Scientist: Which surface does this minibinder cover on its target, a DUF424 domain-containing protein from Candidatus Woesearchaeota?

The target is: MSFVVTRKDLPEGSILVITDKEVLGKVFVEGKKQLDLSKPFYHGEEKTIEKIKEEIKSTYILHLSGENSVSLGVELGLVDNNRIIWIQNVPHAEVVLEKWS

The starting design is: DELEELYEGLSINALIALAFKNLKRLALSGSEEAKRRIEALIKILEKKAKKEANEYAKEVVKKLKKLKKKGLKKFVEEIDKELESFGFQVKKRN

Predicted structure:
């Protein structure tokens, strides 16, 4: 299982984009929902779970696409399994991460 | 401008999440910086939603504009609820 990862640094904070290699480059449409994984936004490098866990610590928004990427988010306690967006059987999660207080 | 160029490179869902986060900051603190970011994000999100024929994102833009007009601290919980109603998640972490 391979994760393609990129980070978008913004004045607000960083967006960590994690996409399953096997769905990268594909476009999924179902009803009103769209997930276009062919866009340059998703281009990045393969990273290990260990590296991903480290980058998550400083992440402001988590953008996950694919079964393995979303499952990793669930396993780490960052994604609620009941709030996953499904498009043609491909899961996607968009998570705003906030510090306590 | 440089900020708009950064935002134009983002996916629609990332723009939505970012807009709600800035809206929450505006409601909590009255930040002029957050207000300017929200205005830029709504402009770009509306343009992208139209160009990509994304009806879901068009609905989000309408809600964002309505919430921006309210702009009051007492509506912070409504902001999180609206974001979650679109299938996005808010998670607290250490």
């Amino acid at each position: 299982m391979s994760f393609v990862v990129t980070r978008k640094d913004l004045p607000e904070g960083s967006i960590l984009v994690i996409t399953d290699k096997e769905v990268l480059g594909k476009v999924f449409v179902e009803g009103k929902k769209q997930l276009d994984l062919s866009k340059p936004f998703y281009h990045g490098e393969e990273k290990t779970i260990e590296k991903i866990k480290e980058e998550i610590k400083s992440t402001y928004i988590l953008h996950l696409s694919g079964e393995n990427s979303v499952s990793l988010g669930v396993e780490l306690g960052l994604v609620d399994n009941n709030r996953i967006i499904w498009i043609q059987n491909v899961p996607h999660a968009e998570v705003v991460l906030e510090k306590w207080s | 401008d440089e900020l708009e160029e950064l935002y134009e490179g983002l996916s629609i869902n990332a723009l939505i999440a970012l807009a709600f986060k800035n809206l929450k900051r505006l409601a909590l603190s009255g930040s002029e910086e957050a207000k300017r970011r929200i205005e830029a994000l709504i402009k770009i999100l509306e343009k992208k939603a139209k160009k990509e024929a994304n009806e879901y994102a068009k609905e989000v833009v309408k809600k964002l504009k309505k919430l921006k007009k309210k702009g009051l601290k007492k509506f912070v919980e409504e902001i999180d609820k609206e974001l979650e109603s679109f299938g996005f998640q808010v998670k607290k972490r250490n």

Colleague: It covers a patch of strands and loops. Binder helices and a loop rest against the target's Leu10 to Glu12, Phe41 and Ile61, while a binder strand pairs with the target backbone from Glu94 to Trp100. All structures and outcomes here come from computation, and none from measurement.

Scientist: What happens if the binder's Leu10 goes to Tyr, Asn13 to Tyr and Asn54 to Val?

Colleague: On the target, Leu10 touches Lys8, Leu10, Ile15 and Phe41, Asn13 hydrogen-bonds to His92, and Asn54 meets Gln34. The mutant is predicted to be harmless. Tyr13 lies against target Leu35, Ile85, His92 and Glu94, but Tyr10 loses Ile15 and Val54 only grazes the surface. Gains and losses may cancel, and the starting sequence remains the working design.

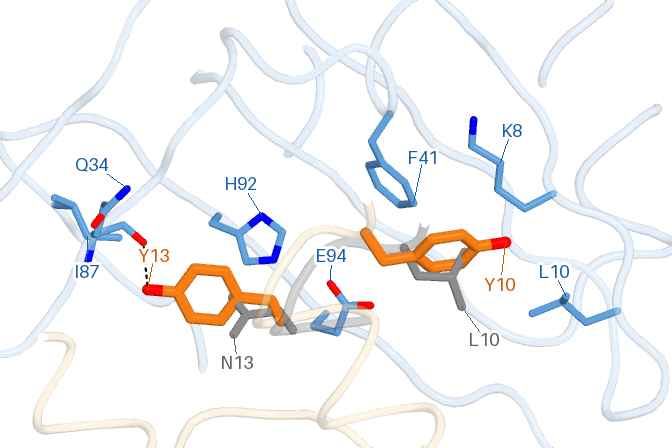
Binder Asn13 to Tyr and Leu10 to Tyr, with old side chains gray, new ones orange, and target residues including Phe41 and His92 blue. In every panel, a dashed line is a polar contact in that particular model; the text follows the consensus of the predictions, so the two can differ.

Scientist: What about binder Tyr7 to Gln, Ala53 to Val and Glu84 to Gln?

Colleague: Tyr7 covers target Leu10 and hydrogen-bonds to Glu12, Ala53's backbone bonds to Gln34, and Glu84 leans on Arg83. The predicted effect is strongly negative, so the mutant is dropped. No reliable binding position emerges. Losing the ring or the charge could matter, but neither is isolated.

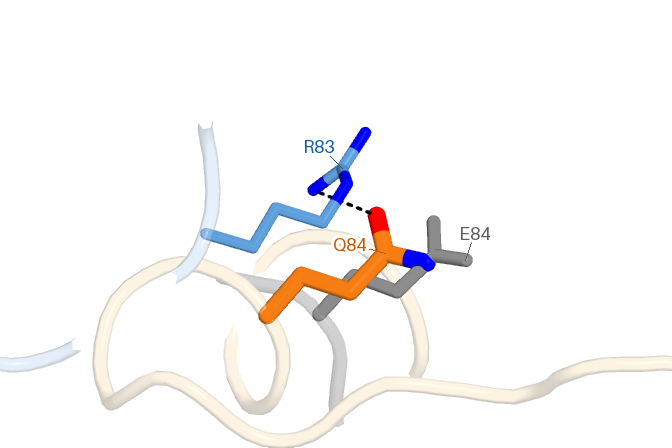
Binder Glu84 to Gln beside target Arg83.

Scientist: And Arg93 to Ala, in the binder's strand?

Colleague: Arg93 touches target Ile56 and Leu97 and hydrogen-bonds to the backbone of Ile56 and Lys57. The modelled interaction gets weaker, so arginine stays. Alanine keeps the backbone pairing with target Glu98 and Trp100 but loses the other contacts, suggesting that the long side chain adds an anchor of its own.

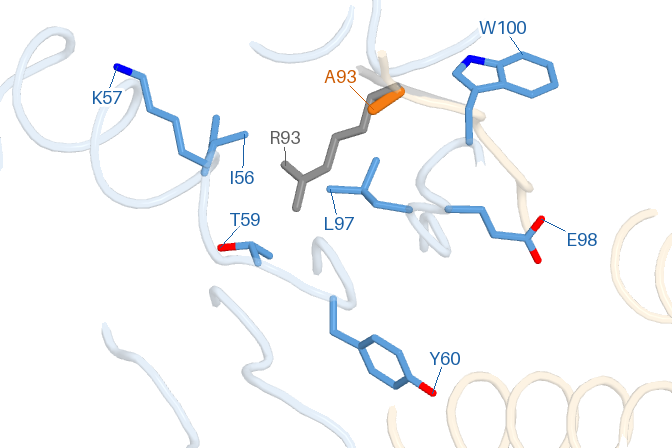
Binder Arg93 to Ala near target Ile56, Lys57 and Leu97.

Scientist: Suppose the binder's Glu84 goes to Asp.

Colleague: Glu84 rests against target Arg83. Shortening it is predicted to destabilize the complex, and glutamate is retained. Asp84 forms a salt bridge with Arg83, so the contacts don't explain the loss. Aspartate's poorer fit in helices might contribute.

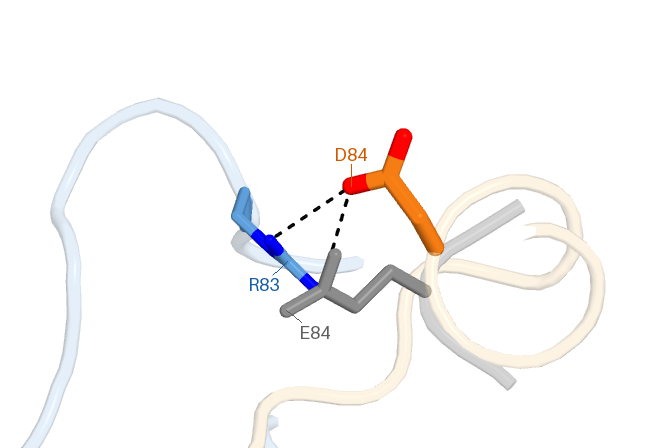
Binder Glu84 to Asp next to target Arg83.

Scientist: How does binder Leu3 to Ile fare?

Colleague: Leu3 touches target Pro11. The substitution is predicted to be harmless, and the working design stands. Isoleucine reaches the same proline, so either hydrophobic shape seems adequate.

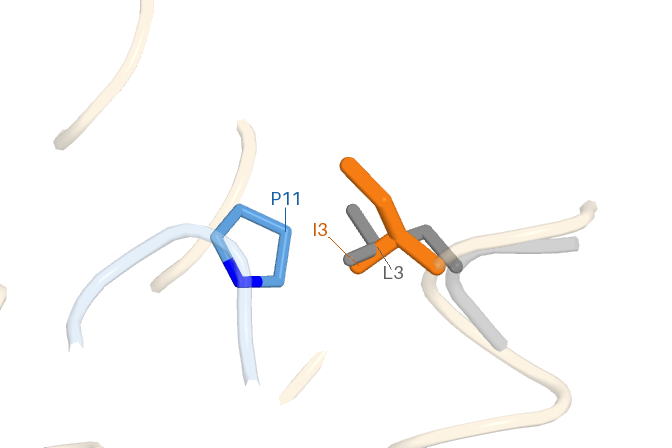
Binder Leu3 to Ile beside target Pro11.

Scientist: What about Phe75 to Pro, in a binder loop?

Colleague: Phe75 has no lasting contact with the target. The change is predicted to be helpful, and this mutant becomes the working design. Proline makes no lasting contact either, but elsewhere binder Leu6 replaces Leu3 against target Pro11, Ser11 bonds to target His63, and Asn13 switches from target His92 to Glu94. The effect is presumably indirect, perhaps through a stiffer loop.

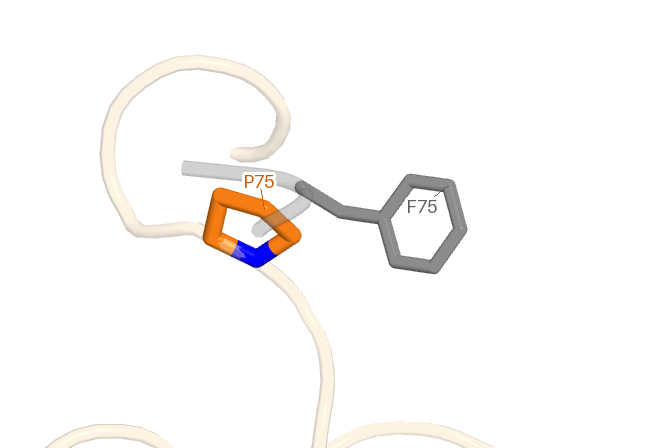
Binder Phe75 to Pro, with no target residue near enough to draw.

Scientist: From there, what if binder Glu52 goes to Ser, Gly87 to Ala and Lys91 to Phe?

Colleague: Glu52 forms a salt bridge with target Lys39, and Gly87 brushes Ile85 and Glu94. Lys91 lies against target Leu78, Val79, Val95 and Leu97, bridges to Asp80, and pairs with the backbone of Val96 and Glu98. The predicted effect is negative, so none is kept. The binder sits differently, with Ser52 and Ala87 out of steady contact and Phe91 only skimming target Arg83. The ring may fit the strand's site poorly, though the other substitutions could be responsible.

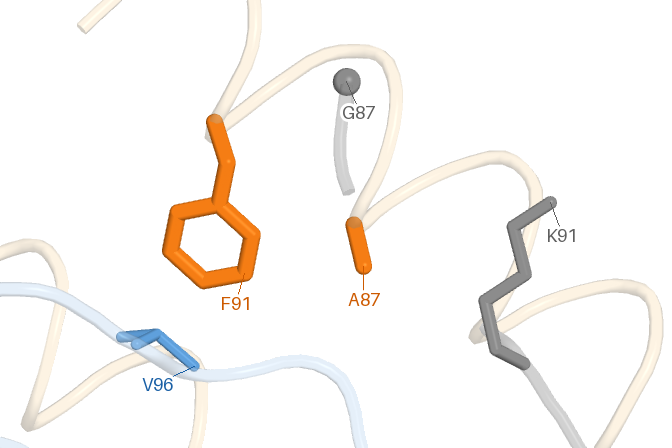
Binder Lys91 to Phe and Gly87 to Ala near target Val96, with the previous binder superimposed on the mutant's pose.

Scientist: And binder Gln89 to Ile?

Colleague: Gln89 touches target Val79, Asp80, Arg83 and Val95, and hydrogen-bonds to the backbone of Asp80 and Arg83. The modelled interaction barely changes, and glutamine stays. Isoleucine loses those bonds but preserves the strand pairing with target Glu94 and Val96. Its hydrophobic contact with the target's Val79 and Val95 may compensate.

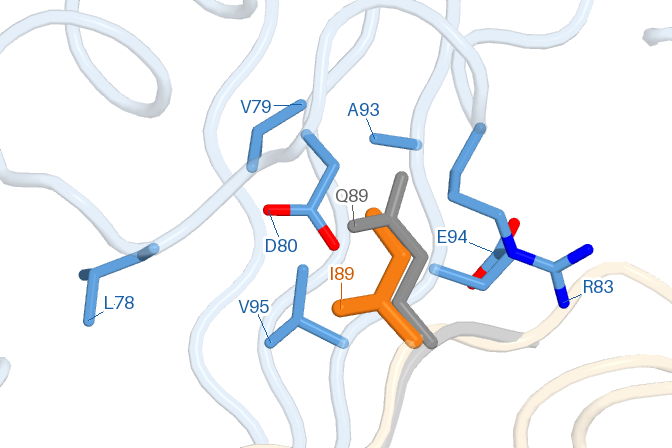
Binder Gln89 to Ile among target Val79, Asp80, Arg83 and Val95.

Scientist: What comes of binder Leu10 to Phe, Ala14 to Leu and Val90 to Ala?

Colleague: Leu10 and Ala14 both touch target Phe41, Leu10 also meets the target's own Leu10, and Val90 grazes Val96 and Glu98. This mutant is predicted to be very harmful and is discarded. Leu14 adds contacts with target Ile15 and Ile61, Phe10 keeps its partners, and binder Ser11 loses target His63. Two larger side chains may crowd the patch, or alanine may weaken the strand.

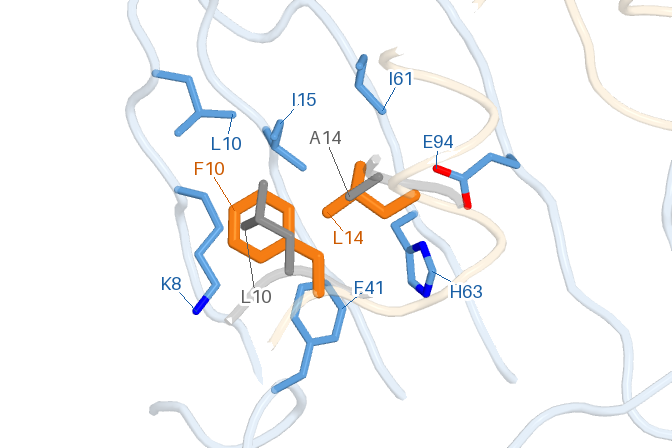
Binder Ala14 to Leu and Leu10 to Phe near target Ile15, Phe41 and Ile61.

Scientist: Does binder Asp1 to Asn matter?

Colleague: Asp1 sits at the chain's tip without a steady target partner. The predicted effect is neutral, and it isn't adopted. Asparagine finds no partner either, so this charge seems unimportant.

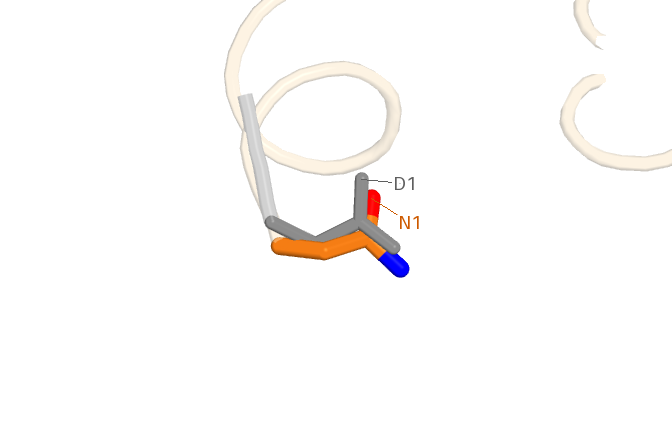
Binder Asp1 to Asn, with no target residue within drawing range.

Scientist: What about binder Phe88 to Tyr?

Colleague: Phe88, just before the strand, rests on target Glu94, and its backbone bonds to Arg83. The modelled interaction gets much weaker, so tyrosine is rejected. It still touches Glu94, but the backbone bond is gone. The added hydroxyl may be hard to accommodate, though the contacts hardly explain so large a drop.

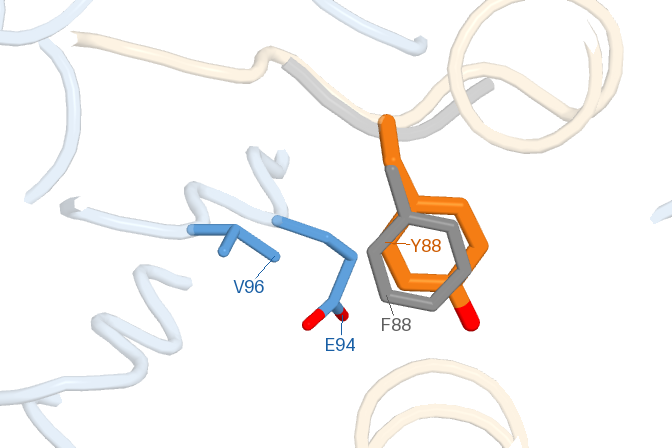
Binder Phe88 to Tyr beside target Glu94 and Val96.

Scientist: And Phe88 to Tyr together with binder Ala14 to Val and Ala53 to Leu?

Colleague: Phe88 has those same partners, Ala14 touches target Phe41, and Ala53 brushes Gln34. The combination is predicted to destabilize the complex, though less than tyrosine alone, and is set aside. Val14 adds target Ile15, Leu53 still only brushes Gln34, and Tyr88 again lacks the backbone bond. Tyrosine is the likely burden, given its effect alone.

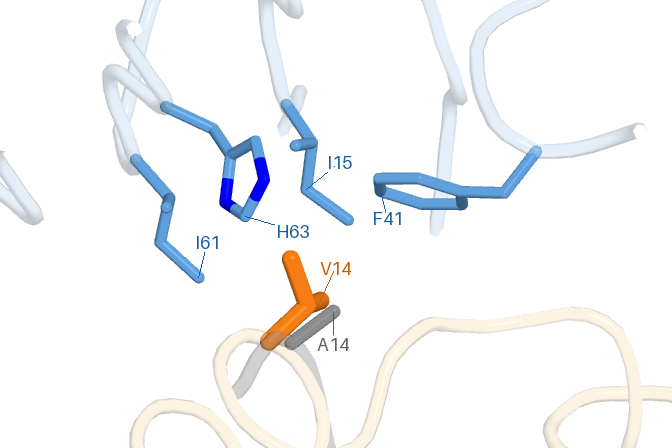
Binder Ala14 to Val near target Ile15, Phe41, Ile61 and His63.

Scientist: Suppose binder Ser11 goes to Pro, Phe88 to Ile and Lys91 to Ile.

Colleague: Ser11 touches target Phe41 and bonds to His63, Phe88 meets Glu94 and Arg83, and Lys91 crosses the patch around Leu78 to reach Asp80. The predicted effect is positive, making this the working design. Binder Pro11 nestles against target Phe41 and His63, and Ile91 keeps Leu78, Val95, Leu97 and the strand pairing without the salt bridge. Isoleucine suits strands and hydrophobic surfaces, and proline may steady its loop, but no single substitution can be credited. Ile88 stays on target Glu94 and also loses the Arg83 bond, so that loss alone probably doesn't explain tyrosine's penalty.

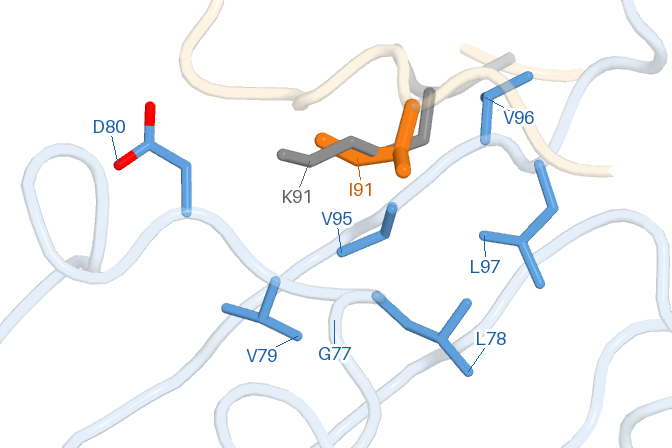
Binder Lys91 to Ile among target Leu78, Asp80, Val95 and Leu97.

Scientist: What about binder Leu6 to Glu, Asn13 to Pro and Gln89 to Ile?

Colleague: Leu6 touches target Leu10, Asn13 bonds to His92 and meets Glu94, and Gln89 bonds to the backbone of Asp80 and Arg83. Together they are predicted to be harmless, and the working design is unchanged. Glu6 only skims the target, and Pro13 and Ile89 give up those hydrogen bonds. A new salt bridge from binder Arg37 to target Glu12 may offset the losses.

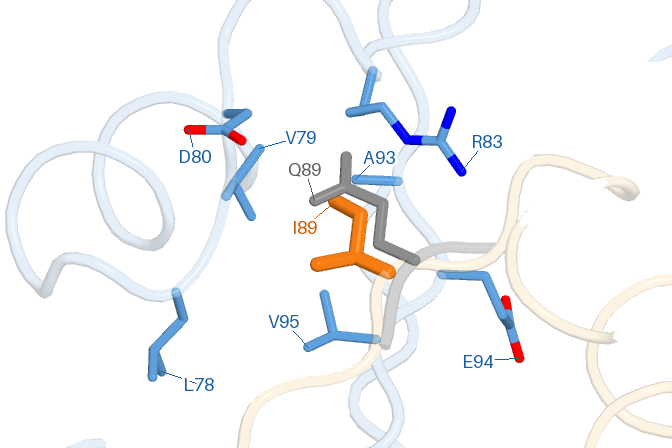
Binder Gln89 to Ile near target Val79, Arg83 and Val95.

Scientist: And binder Ala14 to Pro?

Colleague: Ala14 now only grazes target Ile15, Ile61 and Glu94. The modelled interaction stays about level, and alanine remains. Proline meets target His63 and Glu94, while binder Asn13 loses its bond to His92. A compact ring probably fits this early in the helix.

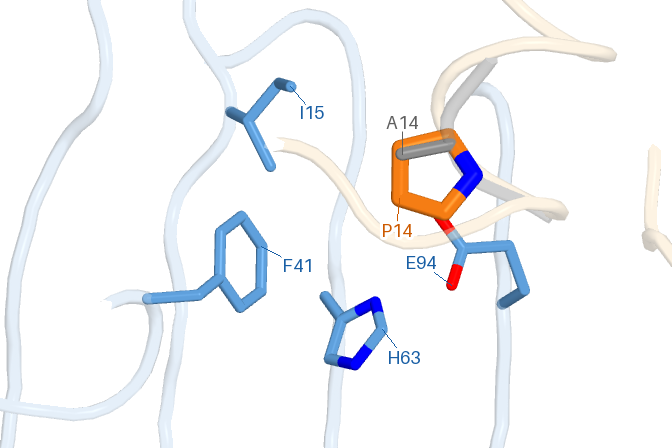
Binder Ala14 to Pro beside target His63 and Glu94.

Scientist: How does Gln89 to Ile do alone in this working design?

Colleague: The binder's Gln89 still touches target Asp80, Arg83 and Val95. The predicted effect is neutral, so glutamine is kept. Isoleucine trades the side-chain hydrogen bonds for contact with target Val79 and preserves the strand pairing, which seems to matter more here.

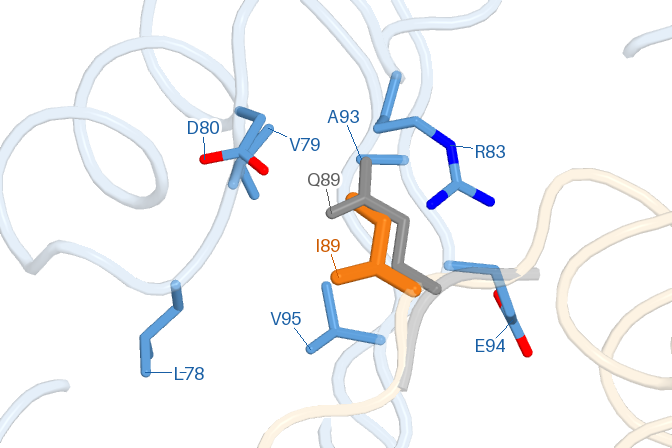
Binder Gln89 to Ile amid target Val79, Asp80, Arg83 and Val95.

Scientist: Which design comes out best overall?

Colleague: The one carrying Ser11 to Pro, Phe75 to Pro, Phe88 to Ile and Lys91 to Ile. Its modelled interaction is much stronger than the starting design's, and its interface is predicted with confidence.

Its sequence is: DELEELYEGLPINALIALAFKNLKRLALSGSEEAKRRIEALIKILEKKAKKEANEYAKEVVKKLKKLKKKGLKKPVEEIDKELESFGIQVIKRN

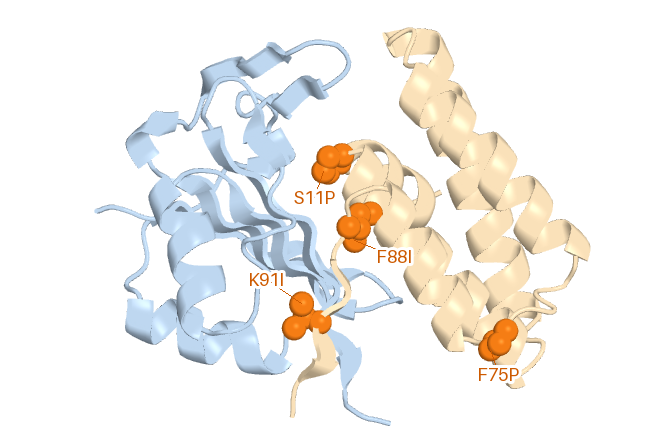
The whole final complex, with the target pale blue, the binder pale orange, and side chains that differ from the start as orange spheres.

Scientist: So what does this target want from a binder?

Colleague: The predictions favor a strand paired with target Glu94 to Trp100, with binder Arg93 reaching the backbone around target Ile56. Binder position 89 takes glutamine or isoleucine. Isoleucine at 88 and 91 and proline at 11 are favored as a set, with Ile91 on target Leu78, Val95 and Leu97. On the other side, the best design puts Leu10 and Pro11 against target Phe41, keeps position 14 compact, and offers Tyr7 and Asn22 as hydrogen-bond partners to target Glu12. Proline at binder position 75 is favored away from the interface.

The predictions argue against tyrosine at binder position 88, alanine at 93 and aspartate in place of Glu84. Bulky residues at 14, phenylalanine at 91 and removing Tyr7 are also suspect, though each appears only alongside other substitutions.